Side-chain changes in a minibinder against CysO-cysteine peptidase

The surface of CysO-cysteine peptidase covered by this 68-residue minibinder consists of an exposed helix, bearing both nonpolar and charged side chains, and neighbouring loops rich in aspartate and glutamate. All structures and binding effects described here are computed rather than measured.

Target sequence: MLVIKADLVDKMVAHARADHPDEACGVIAGPEGSDRPERFIAMINAERSPTFYRFDSAEQLRVWREMDDRDEAPVVIYHSHTATEAYPSRTDVSFASEPDAHYVLVSTRDPEQHELRSYRIIDGRVTEEPVQVVADYAVDV

Starting binder sequence: QETKDERRARRRDQQLDLMREVIIKKYRENGLDVVDMYPHFDPSANKFYARVTDSNGDTTWYPVSDLI

Folding the sequences together gives this model.
Amino acid sequence: MLVIKADLVDKMVAHARADHPDEACGVIAGPEGSDRPERFIAMINAERSPTFYRFDSAEQLRVWREMDDRDEAPVVIYHSHTATEAYPSRTDVSFASEPDAHYVLVSTRDPEQHELRSYRIIDGRVTEEPVQVVADYAVDV
Amino acid sequence: QETKDERRARRRDQQLDLMREVIIKKYRENGLDVVDMYPHFDPSANKFYARVTDSNGDTTWYPVSDLI
Repeated sequence: MLVIKADLVDKMVAHARADHPDEACGVIAGPEGSDRPERFIAMINAERSPTFYRFDSAEQLRVWREMDDRDEAPVVIYHSHTATEAYPSRTDVSFASEPDAHYVLVSTRDPEQHELRSYRIIDGRVTEEPVQVVADYAVDV
Repeated sequence: QETKDERRARRRDQQLDLMREVIIKKYRENGLDVVDMYPHFDPSANKFYARVTDSNGDTTWYPVSDLI
């Protein structure tokens, strides 16, 4: 299950809508070993393409080094699809290298309503997981 | 499940591969080819370095900060 703040979901959707018809991508960092996405990092799609995404290598290196310096991990790795469903392509699966990450896809194929789904991708196996959107991680008991 | 050390090692290997891509691109932008490259991680300094040899046979050492 992915538990994620509503403002982070809104940022992913806004980025995907802004970059439509090109695929948007990025990461949401959180403390190493946590399952808590906290810090939103929109990234450049080096392909500038409606059918593929790829992080710019210099930007990805900088962002990954920054997370290491902060003792963070890429808790969410997201990208958008502009003409197809929110499901990872074979290419997306082949490039998935973070088994502990939540792979979030946003489909912008519907101009009025988005699809957002989350997946675990482990050794090339894709498993969909529920998404629980929360206002804050500090939930009243 | 990966341990914290295993995740860090895997991500270090990714960062070495990304550094290789960045270096090759920068050399090509200057009309040079990379013929040999030794990317290196120094764990005591937590820093990446690369020794690069170009098609002219010239060898240069870079800290990663000079590449990004």

The starting binder lays its first helix across this surface. Binder K4, R7, R10 and R11 face the target's loop acids E32, D71, E98 and D100. Farther along, binder Q15, L18 and V22 meet the target helix between S57 and D68, as does the binder's C-terminal I68.

The first trial's Q1S variant is predicted to leave the binder about as able to bind the target as before. Binder Q1 only grazes target D100, and the shorter serine has no lasting partner, so there appears to be little to lose at this terminus. The starting design remains the running best.

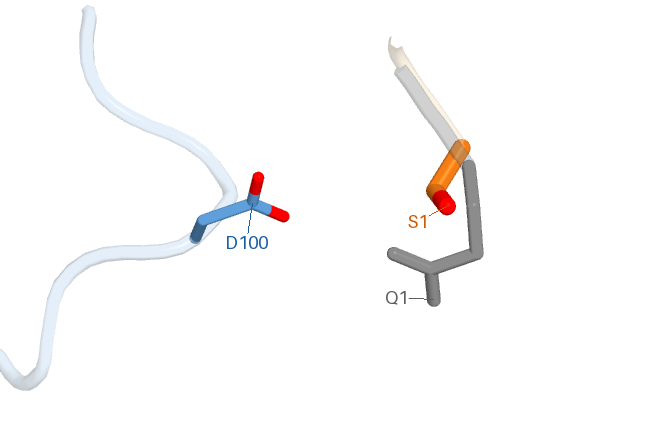
Binder change Q1S near target D100, with the old side chain in gray, the new one in orange and the target residue in blue. These views use one predicted model apiece and draw its polar contacts as dashes; the text counts only contacts that most of the models share.

With Q1S and R8K together, the computed affinity is about the same as that of the running best. Binder R8 lies at the fringe of target D68 and D71, whereas K8 forms a salt bridge with D71; S1 again stays free. Binder R11 loses its close fit against target E98, as with Q1S alone. The new ion pair brings no evident benefit, and neither change is kept.

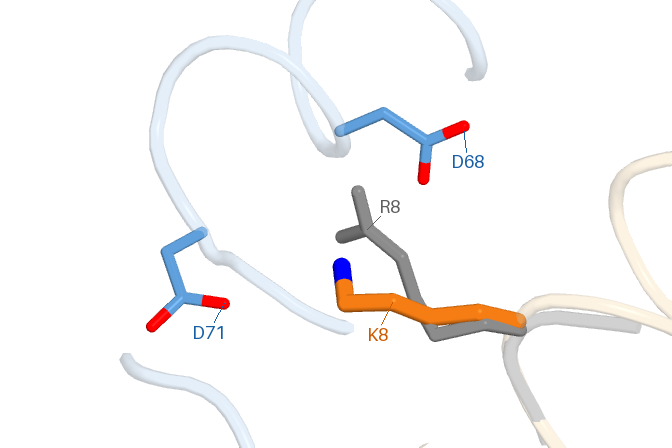
Binder change R8K beside target D68 and D71.

For this binder, combining Q15E with V64A is predicted to hinder binding severely. Binder Q15 rests against target L61 and W64 and hydrogen-bonds to D68, while binder V64 only brushes L61. The variant cannot be placed reliably on the target. Glutamate may be at fault, since it replaces a hydrogen-bond donor with a negative charge beside an aspartate, but this trial does not separate the changes.

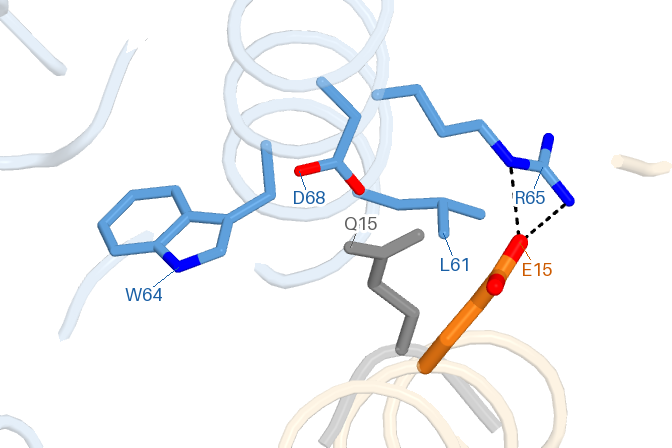
Binder change Q15E among target L61, W64, R65 and D68.

The variant carrying R7S and R11H is expected to be far less able to bind. Binder R7 forms salt bridges with target E32 and D100, and binder R11 pairs with E32 and E98 while leaning on W64. No dependable binding geometry emerges for the variant. Serine and a mostly neutral histidine lack arginine's reach and charge, which plausibly explains their joint effect.

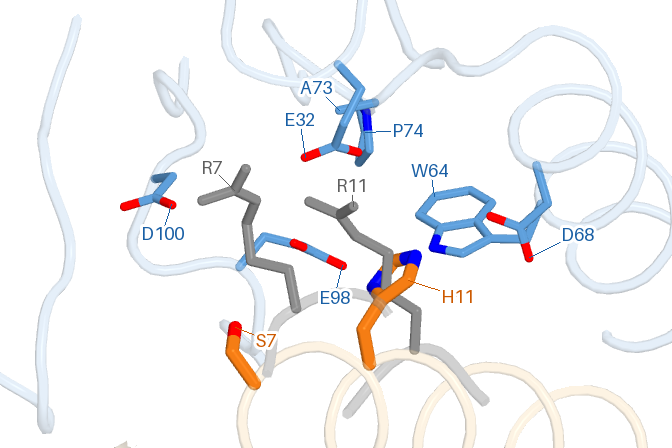
Binder changes R7S and R11H, laid onto the earlier design's pose, with target E32, W64, E98 and D100.

Modelled affinity with R10P and V22M is far lower than that of the running best. Binder R10 hydrogen-bonds to the backbone of target S97 and pairs with E98, while binder V22 sits against target S57 and A58. The variant's contacts are uncertain. Proline removes the charge and tends to disrupt a helix, and methionine may be too long for the valine's site, so either could contribute.

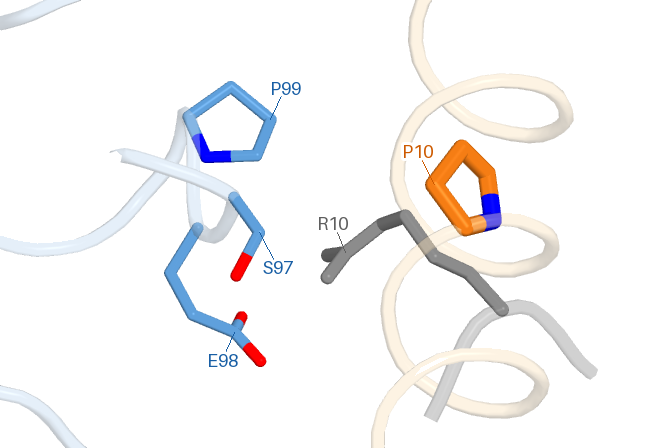
Binder change R10P, superposed on the earlier design's pose, with target S97, E98 and P99.

On its own, V64A is predicted to be roughly binding-neutral. Alanine gives up only the valine's glancing contact with target L61, and the change is not adopted. This result points to Q15E as the likely source of the large loss when the two were combined.

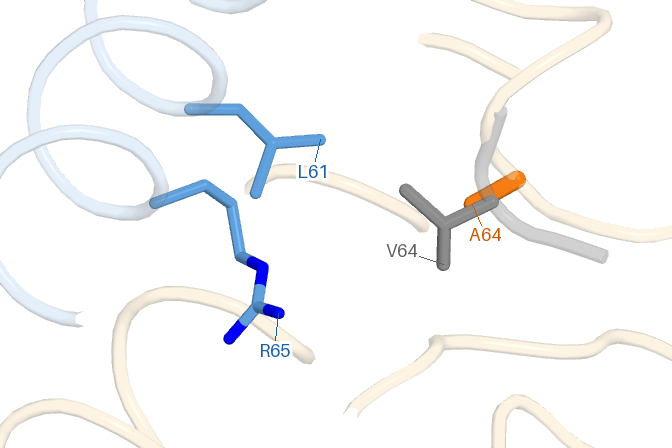
Binder change V64A near target L61 and R65.

The L18N variant is predicted to leave the binder much less able to bind. Binder L18 nestles against S57, Q60 and L61 on the target helix, whereas the asparagine variant has no well-defined placement. Asparagine is not much smaller than leucine, but its amide is costly to bury without hydrogen-bond partners, which suggests that this site needs a nonpolar side chain.

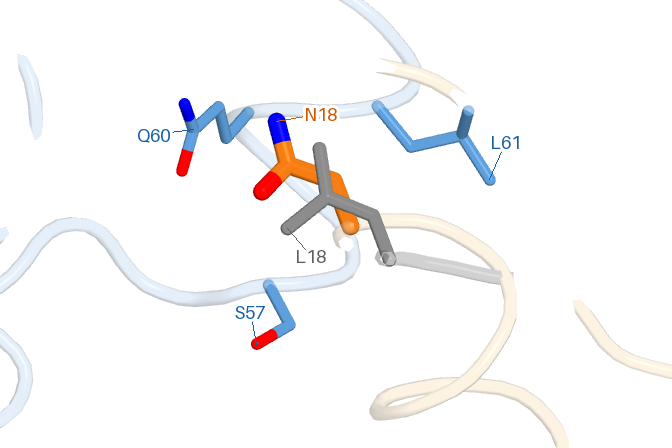
Binder change L18N, laid onto the earlier design's pose, with target S57, Q60 and L61.

When N30Q accompanies V64A, computed affinity is lower than that of the running best. Neither position holds a steady target contact in this comparison, before or after. Elsewhere, binder I68 slips from target A58 and R62, and binder R11 fits less closely against target E98. Since V64A alone seems neutral, N30Q or the combination is implicated, although contacts at the changed sites do not explain why.

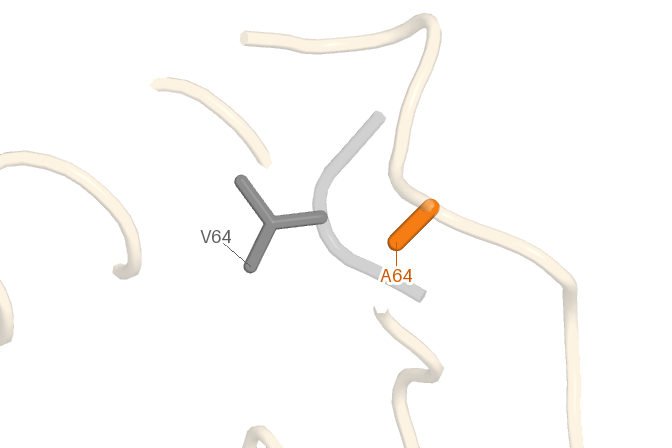
Binder change V64A, with the old binder laid onto the new pose and no target residue near enough to draw.

Together, L18Q and I68Y are expected to hinder binding greatly. Binder L18 covers target S57, Q60 and L61, and binder I68 lies against target A58, L61 and R62. The variant yields no trustworthy arrangement of the complex. A polar amide at position 18 echoes L18N, but the bulky tyrosine may also fit poorly, and its share is unknown.

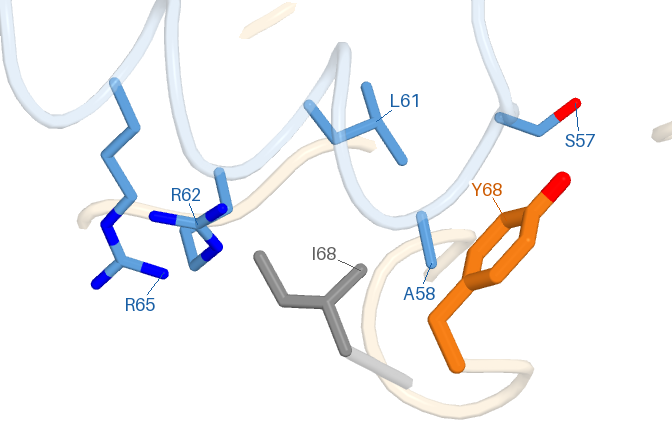
Binder change I68Y with target S57, A58, L61, R62 and R65.

The R11W variant is modelled as far less able to bind the target. Binder R11 both lies against target W64 and forms salt bridges with E32 and E98; with tryptophan, the binder's position is unresolved. A large aromatic ring offers nonpolar surface but no positive charge, and it apparently cannot replace a flexible cation between these acids.

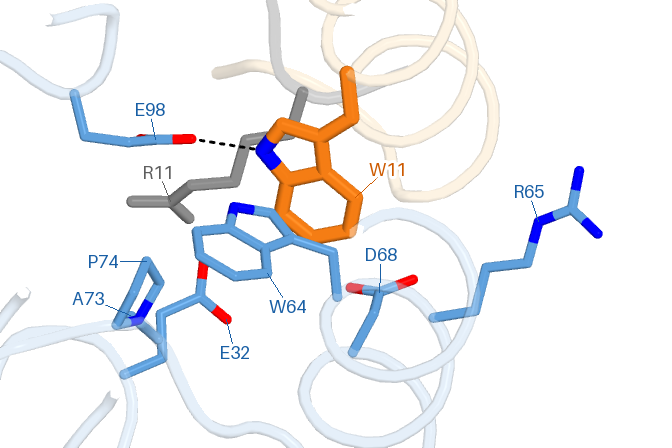
Binder change R11W amid target residues including E32, W64, D68 and E98.

Predicted affinity with R10H and R11L is far below that of the running best. Both binder arginines pair with target E98, while R10 also reaches the S97 backbone and R11 reaches E32. The variant's own contacts cannot be assigned. Leucine could in principle lie against target W64 but cannot form salt bridges, consistent with a need for charge here, though R10H may add to the loss.

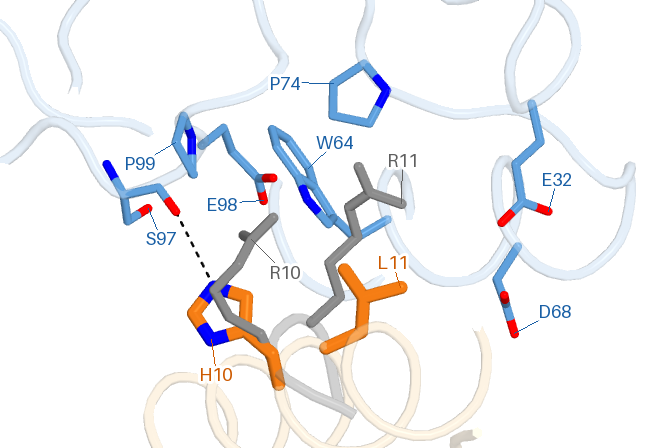
Binder changes R10H and R11L with target residues including E32, W64, S97 and E98.

For this binder, R7H is computed to hinder binding. Histidine still reaches target E32 and D100, but through hydrogen bonds in place of arginine's salt bridges. Binder R11 also loses its hold on target E98, and binder K4 no longer rests on E32. Hydrogen bonding seems to be only a partial substitute for positive charge among these loops.

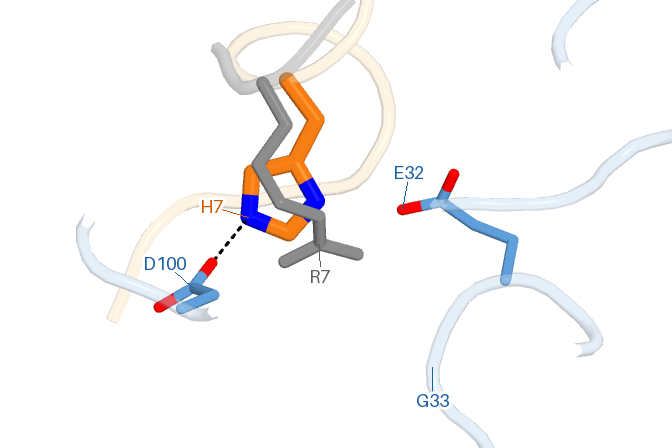
Binder change R7H beside target E32, G33 and D100.

The variant with K4F and Q15E is predicted to be much less able to bind. Binder K4 lies along target E32 and pairs with D71, whereas F4 finds no steady partner. Binder E15 keeps target L61 and gains a salt bridge with R65, but it leaves W64 and puts a negative charge near D68, the glutamine's former hydrogen-bond partner. Binder R11 also parts from target E98. Repulsion from D68 would fit both trials containing Q15E, although K4F may contribute here.

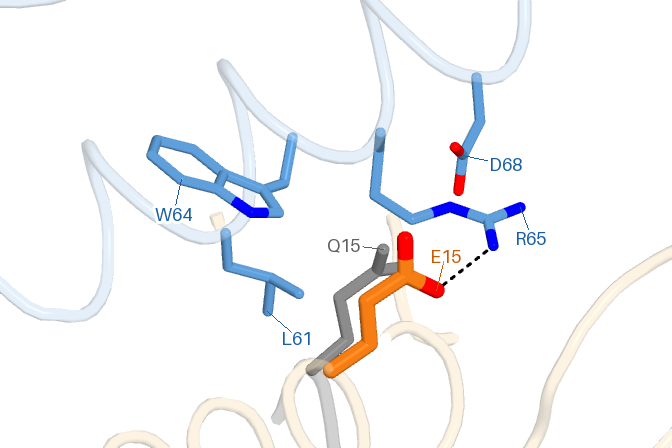
Binder change Q15E, shown with target L61, W64, R65 and D68.

The M19L variant's predicted affinity is higher than that of the running best. Binder M19 only skims target L61, whereas leucine settles against it. The branched side chain, which suits a helix and is less flexible than methionine, probably extends the nonpolar cover that binder Q15, L18 and I68 give this target leucine. M19L is carried forward in the new running best.

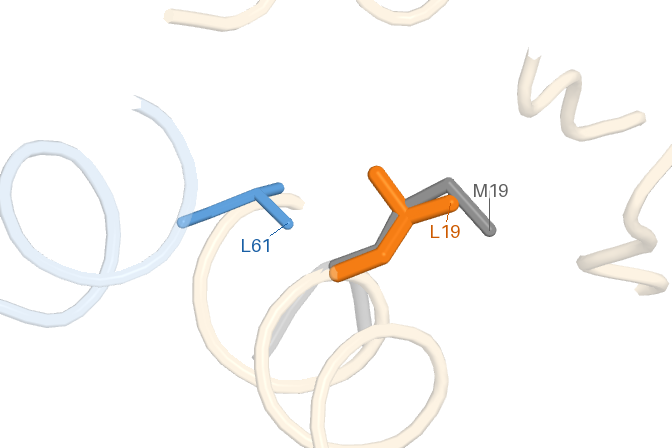
Binder change M19L next to target L61.

On this new background, R7N with N46S is expected to hinder binding. Binder N7 retains only a hydrogen bond to target D100, where arginine formed salt bridges with E32 and D100. In the binder's second strand, N46 makes a backbone hydrogen bond to target R65, which S46 scarcely reaches. Binder E21 gains contact with target S57, but the K4 salt bridge to target D71 and the I68 contact with target A58 disappear. Lost charge at position 7 would agree with R7H, though neither change is isolated, and neither is kept.

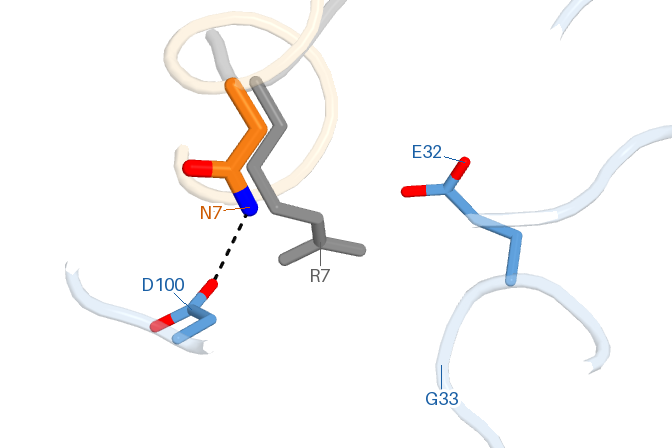
Binder change R7N beside target E32, G33 and D100.

The variant combining K4Y and V64A is predicted to leave the binder better able to bind. Binder Y4 lies against target E32, as lysine did, and replaces the salt bridge to D71 with a hydrogen bond. Binder V64, which rests on target L61 in the running best, loses that contact as alanine. The tyrosine hydroxyl may explain why Y4 engages the target where F4 did not. However, V64A was tested alone only before M19L, so the gain belongs to the pair, and both are carried forward.

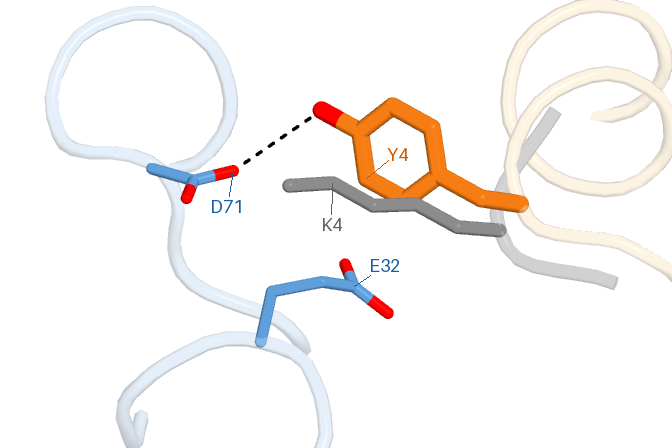
Binder change K4Y with target E32 and D71.

The best design overall carries K4Y, M19L and V64A. Its interface is modelled with confidence, and its predicted binding is far better than that of the starting design.

Final binder sequence: QETYDERRARRRDQQLDLLREVIIKKYRENGLDVVDMYPHFDPSANKFYARVTDSNGDTTWYPASDLI

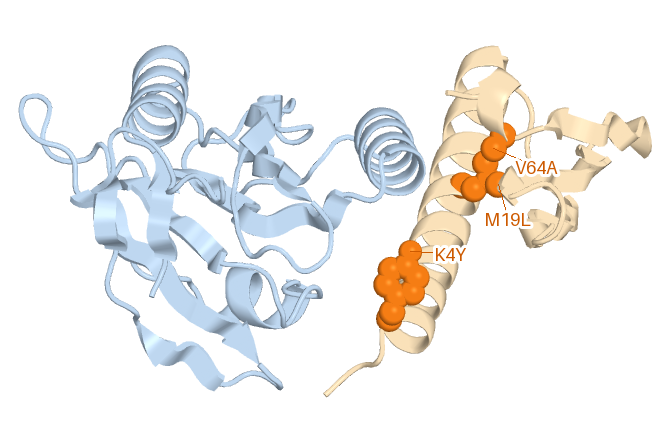
The whole final complex, with the target in pale blue, the binder in pale orange and side chains that differ from the start as orange spheres.

Against this target, the predictions favor a binder helix that is positively charged toward the acidic loops and largely nonpolar toward the target helix. Arginine is preferred at binder positions 7 and 11, facing target E32, E98 and D100, and probably at position 10, which was changed only in pairs. Leucines at binder positions 18 and 19 cover target L61, with V22 and I68 supplying nearby nonpolar contact. A neutral glutamine suits position 15, where it lies against target L61 and W64 and hydrogen-bonds to R65 and D68. At position 4, tyrosine reaches target E32 and D71 and is favored in combination with alanine at binder position 64.

The predictions argue against removing the interface arginines' charge, placing a polar amide at position 18, or bringing an acid close to target D68. Proline within the binding helix is also suspect on general grounds. The substitutions tried at binder positions 1 and 8 make little predicted difference, and the salt bridges gained by K8 and E15 suggest that a new ion pair does not by itself ensure better modelled binding.